# Reshaping a nanobody against a Polaribacter integrase

Our target was a site-specific integrase from Polaribacter, possibly just one domain of it: MEKLTTLFLEERIHRKSSKILIKFNFNKKLLAFIRSIKGMYWSATLTAWYIEKSPENLELIYSSFKGLAIINNDKLNNNTKQQRNFNEGQKQLLNGYFKYLKGKRYSESTIKTYTFFVADFIDFHATKELVALTNRSVEEFLEVVFIKRNYSVSSQRQFISALKIFINYCPETNINDLVLERPKKSRKLPSVLSQE

Our starting nanobody, numbered sequentially along the chain, was: QVQLVETGGGLVQAGGSLRLSCAASGSISSIMMMGWFRQAPGKEREFVATIYWNGGSAYYADSVKGRFTISRDNGKNMVYLQMHSLKPEDTAIYYCAAILPTSSSTDEEADYWGQGTQVTVSS

Predicted complex (target, then binder):
């Protein structure tokens, strides 16, 4: 009986963006797997493997190492599971949102990113009914999840954009679109407004 | 190319201590991890300890935790295995190993190996 090796995940700013860092004790099979992952690089300076932090790459890590390693994500500030436990109503809501984005002809990358962020938001408030979601619910999610996870300003702007589309798709919430703010737009004027 | 040379093996009584040394030379800036493996007669080579080359954490096999300590001196390109409370079942050839981020080896646990040093623990 072999004990599973632990993968230690950590978020770090490296080369001007958030990365997921991965460290593990010697394991031949994990080495072969991590060497094969597209976009995964070794950094001697960080003494870690790293990949861009994104909803896609986080899911890739969890699915790739399922059954091969124990994931320790304490330093990733990931209080929500990488495998979310949605009920059937929540699954239908998120699938509908996904299809709504496809109908609007967003890119595949945008659809995946927006759906991931909205899924995180729904999971964070998993015990609340949709009518109980307010602008305070959005602020609380940003304060707890984005700040603690050190998500980039770009990621926070993407979440706000995704949420604005979500409340159009799902008007049962009490989230007011007009008071949603993107962080720190004052450095340069944004080229695109998300309400289009 | 990395070259690894082990020293410090020998005969010791049960309960005793030994310190193994491994000198690394060549293209050492490419090393991700250094480690120690051992092979007893008639058994497969087994993992003992690893350490990340640049300031990393050390990791140990369950059978040696609390008794063995791996350390490094990157100024001298050395890795050490300090062994305490030695038992007869620790008798083996001990190999220093280097692991790189990318590898041309197909099925080896490590990319470079030393020639090994014998440790014999008498009861």
């Amino acid at each position: 009986m072999e004990k599973l090796t632990t993968l230690f995940l950590e978020e770090r700013i490296h080369r001007k963006s958030s990365k997921i860092l991965i460290k593990f004790n010697f394991n031949k099979k994990l080495l072969a797997f991590i060497r094969s992952i597209k976009g995964m690089y070794w950094s001697a300076t960080l003494t870690a493997w790293y990949i861009e932090k994104s909803p896609e790459n986080l899911e890739l890590i969890y699915s790739s190492f399922k059954g091969l390693a124990i994931i320790n994500n304490d330093k990733l500030n990931n209080n929500t599971k990488q495998q979310r436990n949605f009920n059937e109503g929540q699954k239908q809501l998120l699938n509908g949102y996904f299809k709504y984005l496809k109908g609007k002809r967003y890119s595949e990358s945008t659809i995946k990113t927006y759906t991931f962020f909205v899924a995180d938001f729904i999971d964070f408030h998993a015990t609340k009914e949709l009518v109980a979601l307010t602008n305070r619910s959005v602020e609380e999610f940003l304060e707890v999840v984005f700040i603690k996870r050190n998500y980039s300003v770009s990621s926070q702007r993407q979440f706000i954009s995704a949420l604005k589309i979500f409340i159009n798709y799902c008007p049962e919430t009490n989230i007011n679109d007009l008071v949603l703010e993107r962080p720190k737009k004052s450095r340069k004027l944004p080229s695109v407004l998300s309400q289009e | 190319q990395v070259q690894l040379v082990e020293t410090g093996g020998g005969l010791v009584q049960a309960g005793g201590s030994l310190r193994l040394s491994c000198a690394a030379s060549g293209s050492i800036s490419s090393i991700m991890m250094m480690g120690w493996f051992r092979q007893a007669p008639g058994k497969e080579r087994e993992f003992v300890a690893t350490i990340y080359w640049n300031g990393g954490s050390a990791y140990y096999a369950d059978s040696v935790k609390g008794r063995f300590t791996i350390s490094r001196d990157n100024g001298k390109n050395m890795v050490y295995l300090q062994m305490h409370s030695l038992k007869p079942e620790d008798t083996a050839i001990y190999y220093c190993a280097a692991i790189l981020p990318t590898s041309s080896s197909t099925d080896e646990e490590a990319d470079y190996w030393g020639q090994g040093t014998q440790v014999t623990v008498s009861s």

Every structure and binding outcome here was computed, not measured.

## Round 1

We began with phenylalanine in place of Met32, a CDR1 residue that nestled against the target's Leu31, Trp42 and Trp49. The complex was predicted to be looser than with our reference, the starting nanobody. No reliable pose emerged; perhaps a rigid ring fitted less well than flexible methionine.

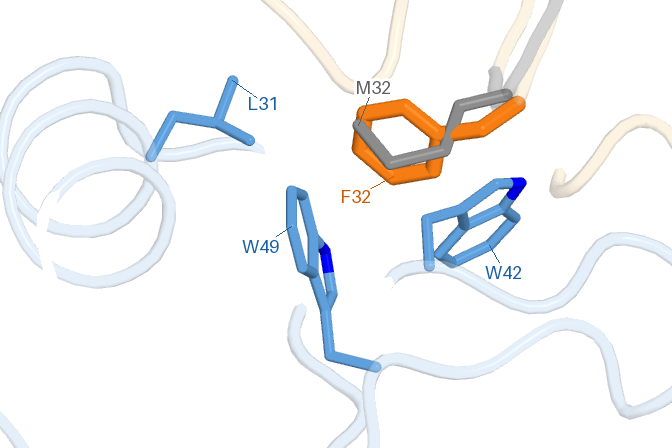
Phenylalanine (orange) in place of Met32 (gray), overlaid on the earlier pose, with the target's Leu31, Trp42 and Trp49 in blue. Each close-up shows one of several predicted models, with close polar atoms joined by dashes; some don't hold up in repeat predictions, and the text doesn't count them.

## Round 2

Next came phenylalanine in place of Leu100 and glycine in place of Glu108, both in CDR3. Leu100's backbone hydrogen-bonded to the target's Arg35, while Glu108 only grazed its Lys28. The nanobody was expected to bind about as before, so the reference stayed.

The backbone bond survived, plausibly because it needed no particular side chain. Gly108 brushed the target, and the binder's Glu109 traded packing on Phe26 for a salt bridge to Lys28.

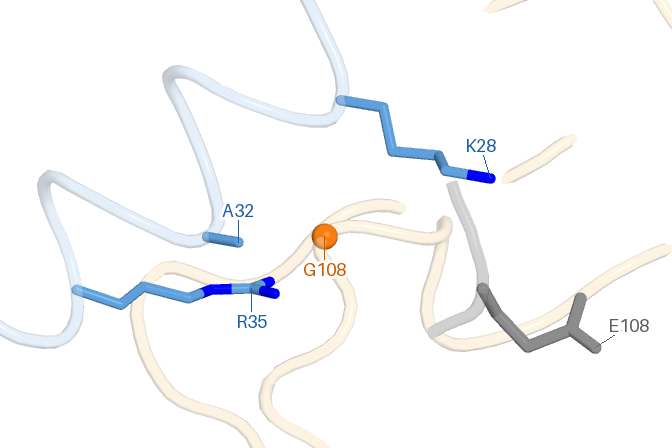
Glycine in place of Glu108, with the old binder overlaid on the new pose, near the target's Lys28, Ala32 and Arg35.

## Round 3

We returned to that cluster of target leucine and tryptophans, with tryptophan in place of Met32. This binder was predicted to hold more loosely and was dropped. Again the pose was uncertain. Both aromatics had now fared worse, suggesting little room for rings.

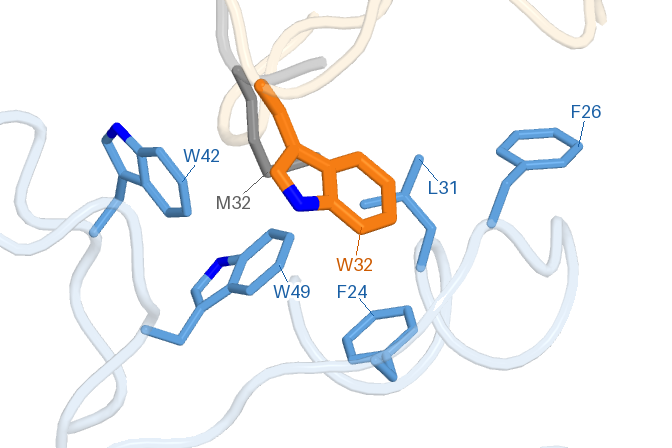
Tryptophan in place of Met32, near the target's Leu31, Trp42 and Trp49.

## Round 4

In CDR2 we tried isoleucine in place of Asn54 and tryptophan in place of Tyr59. Asn54 hydrogen-bonded to the target's Ala44 backbone and, through its own backbone, to Thr47; Tyr59 leaned on the target's Asn25. The computed verdict was reduced binding, so neither was kept. Without a dependable pose, we could not separate their effects.

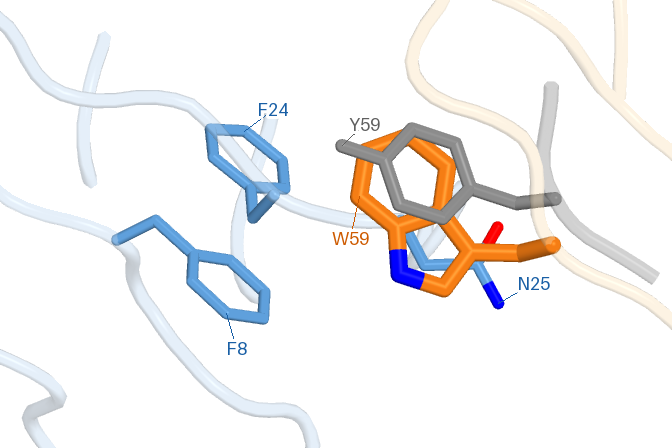
Tryptophan in place of Tyr59, near the target's Phe8, Phe24 and Asn25.

## Round 5

Then came isoleucine in place of Tyr59, the neighbor of the target's Asn25, and phenylalanine in place of Asp111, which formed a salt bridge with the target's Arg35. The modelled complex was likely looser than the reference, which stood. No convincing pose appeared, and either replacement could have been responsible.

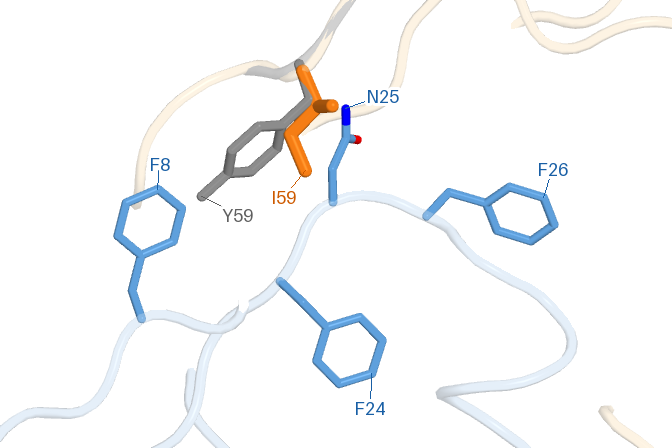
Isoleucine in place of Tyr59, overlaid on the earlier pose, near the target's Phe24, Asn25 and Phe26.

## Round 6

We paired valine in place of Ile99, which rested against the target's Phe26, with leucine in place of Ser103, which just brushed its Arg35. The nanobody was predicted to bind less readily, and we kept neither. Its placement was unresolved. Valine may have covered Phe26 less fully, though leucine could equally have interfered.

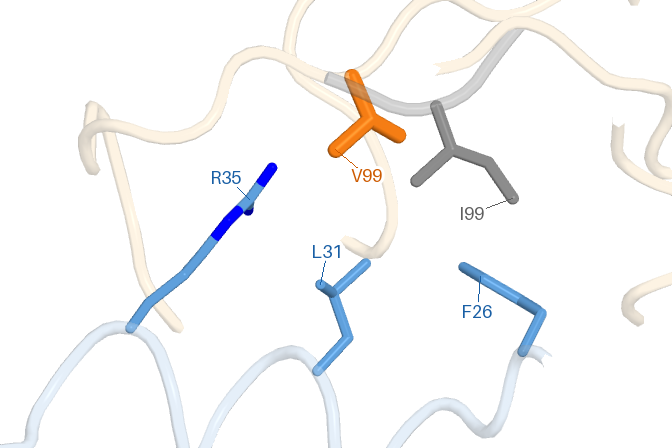
Valine in place of Ile99, near the target's Phe26, Leu31 and Arg35.

## Round 7

Here we put phenylalanine in place of Asp107, whose backbone hydrogen-bonded to the target's Lys28. Predicted binding was looser, and the reference remained. There was no trustworthy pose, but an acid probably suited this positively charged patch better than a hydrophobic ring.

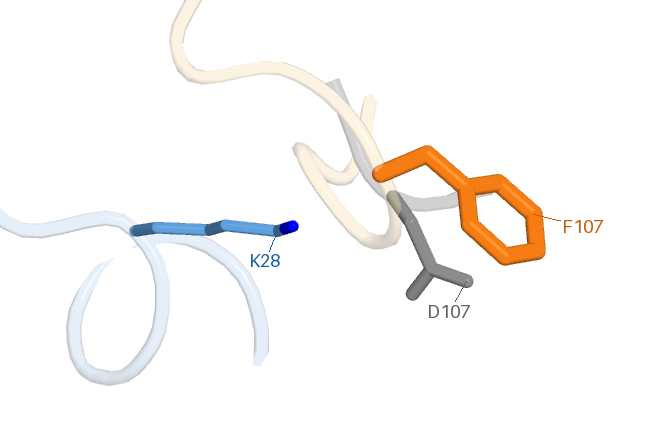
Phenylalanine in place of Asp107, overlaid on the earlier pose, beside the target's Lys28.

## Round 8

We tried glycine in place of Asn54, which had hydrogen bonds to the target's Ala44 and Thr47. The predicted verdict was essentially unchanged binding, so asparagine stayed. Glycine lost both bonds and only skimmed Thr47, suggesting that they contributed little overall.

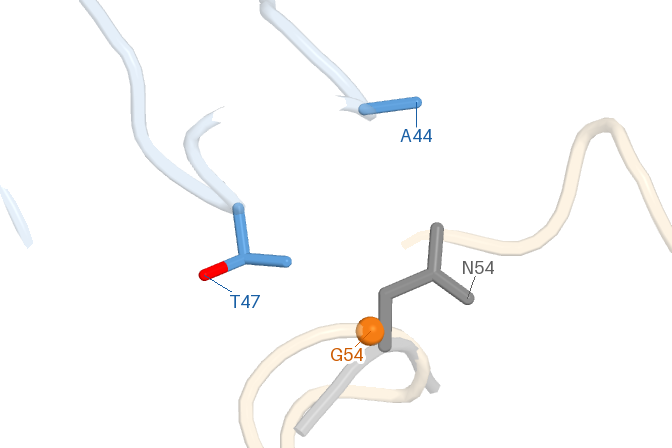
Glycine in place of Asn54, near the target's Ala44 and Thr47.

## Round 9

Next was arginine in place of Tyr59, beside the target's Asn25. The complex was expected to be about as tight as the reference, which we retained. Arginine packed against Asn25 and Phe26 and hydrogen-bonded to the Phe26 backbone. The binder's Glu109 lost its Phe26 contact, perhaps offsetting those gains.

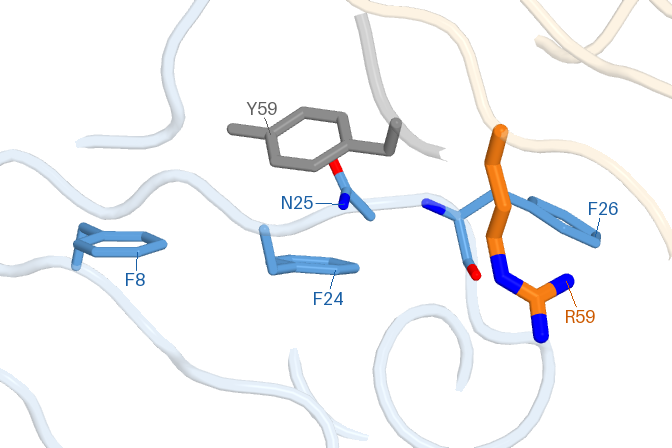
Arginine in place of Tyr59, near the target's Phe24, Asn25 and Phe26.

## Round 10

At that same contact with the target's Asn25, we tried aspartate in place of Tyr59. The nanobody was now predicted to bind more readily, and it became the reference. Aspartate simply packed against Asn25 too, so the contacts did not explain the gain.

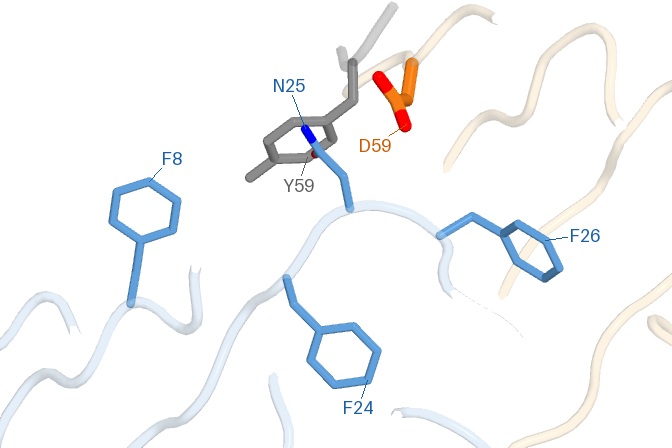
Aspartate in place of Tyr59, near the target's Phe24, Asn25 and Phe26.

## Round 11

With Asp59 carried forward, we put leucine in place of Glu108, which lightly touched the target's Lys28. This version was expected to bind more loosely and was set aside. No firm pose emerged. Glycine had been tolerated here in round 2, alongside another replacement, so added hydrophobic bulk may have mattered more than lost charge.

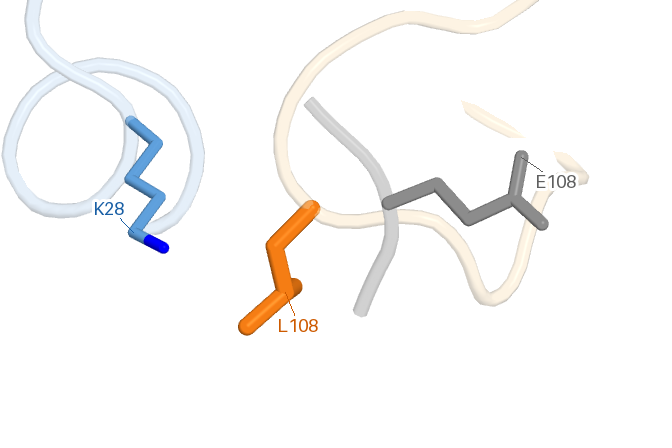
Leucine in place of Glu108, beside the target's Lys28.

## Round 12

We combined aspartate in place of Glu109, which lay against the target's Phe26, with tyrosine in place of Asp111, the salt-bridge partner of its Arg35. The computed verdict was improved binding, and both joined the reference.

Asp109 made no lasting target contact, while Tyr111 packed against Lys28. The binder's Asp59 gained a hydrogen bond to the Phe26 backbone, its Asp107 swapped the Lys28 bond for packing on Ala32, and its Tyr52 left Thr47. The interface may have settled differently, but neither replacement could be credited alone.

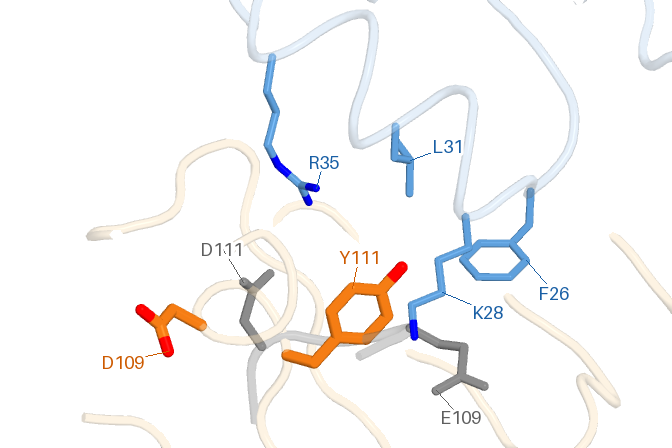
Tyrosine in place of Asp111 and aspartate in place of Glu109, near the target's Phe26, Lys28 and Arg35.

## Round 13

Then we tried tryptophan in place of Ala110, which made only glancing contact with the target's Arg35. The predicted complex was far looser than the reference, so alanine stayed. Tryptophan packed against the target's Leu31, Ala32 and Arg35, while the binder's Asp107 lost Ala32. The large ring may have wedged CDR3 out of position despite adding contacts.

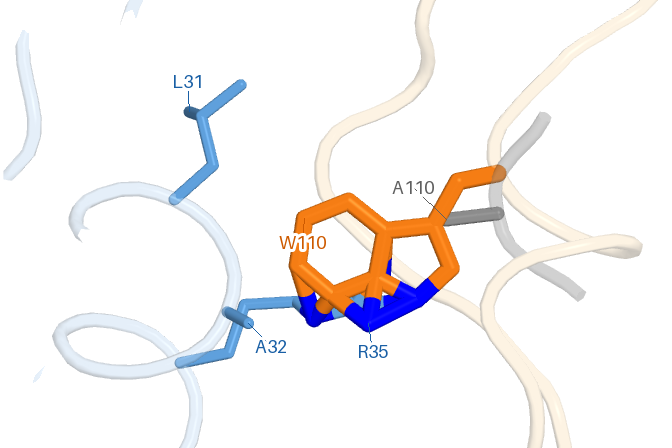
Tryptophan in place of Ala110, near the target's Leu31, Ala32 and Arg35.

## Round 14

In CDR2 we put leucine in place of Tyr52, which packed against the target's Trp42 and hydrogen-bonded to its Phe24 backbone. The nanobody was predicted to bind more readily and became the reference. Leucine gave up the bond but kept Trp42, and the binder's Asp59 gained packing on Phe26. A smaller hydrophobic side chain perhaps allowed a closer fit.

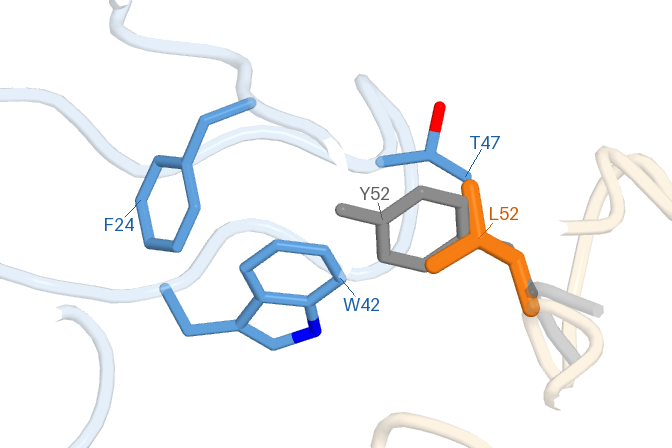
Leucine in place of Tyr52, near the target's Phe24, Trp42 and Thr47.

## Round 15

We paired asparagine in place of Pro101 with serine in place of Ala110. Pro101 sat against the target's Trp42 and Trp49 and hydrogen-bonded through its backbone to Arg35, which Ala110 grazed. Predicted binding was far looser, and both were dropped. No credible pose remained. Losing proline's rigidity and aromatic packing was a plausible cause, although serine was never tested alone.

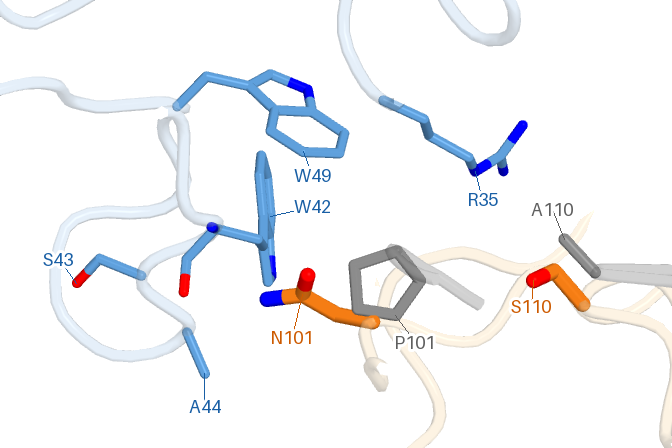
Asparagine in place of Pro101 and serine in place of Ala110, overlaid on the earlier pose, near the target's Arg35, Trp42 and Trp49.

## What the target wanted

The best design came from round 14 and carried Leu52, Asp59, Asp109 and Tyr111. It was predicted to bind far better than the start, with moderate confidence in its interface.

Its sequence was: QVQLVETGGGLVQAGGSLRLSCAASGSISSIMMMGWFRQAPGKEREFVATILWNGGSADYADSVKGRFTISRDNGKNMVYLQMHSLKPEDTAIYYCAAILPTSSSTDEDAYYWGQGTQVTVSS

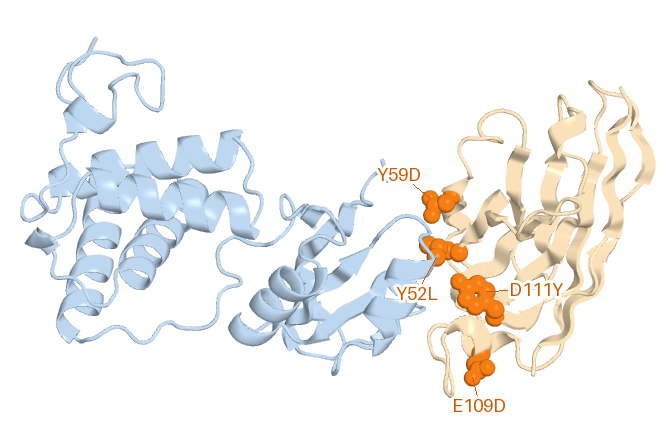
The final complex, with the target pale blue, the binder pale orange and the changed side chains as orange spheres.

The predictions favored hydrophobic cover for the target's aromatic residues. The binder's Met33, Phe37, Phe47, Thr50 and Ile99 surrounded Phe26, where the small, acidic Asp59 also packed and bonded to the backbone. Flexible Met32 and compact Pro101 met the target's Trp42 and Trp49, with Leu52 adding to Trp42.

Along the target's positively charged helix, the predictions favored backbone bonds and nearby acids. The binder's Leu100 and Pro101 hydrogen-bonded to Arg35, Asp107 and Glu108 formed salt bridges with Arg35 and Lys28 respectively, and Tyr111 lay against Lys28.

They disfavored aromatic rings at binder position 32, phenylalanine at 107, leucine at 108, tryptophan at 110, and the joint replacement of Pro101 and Ala110 with polar residues.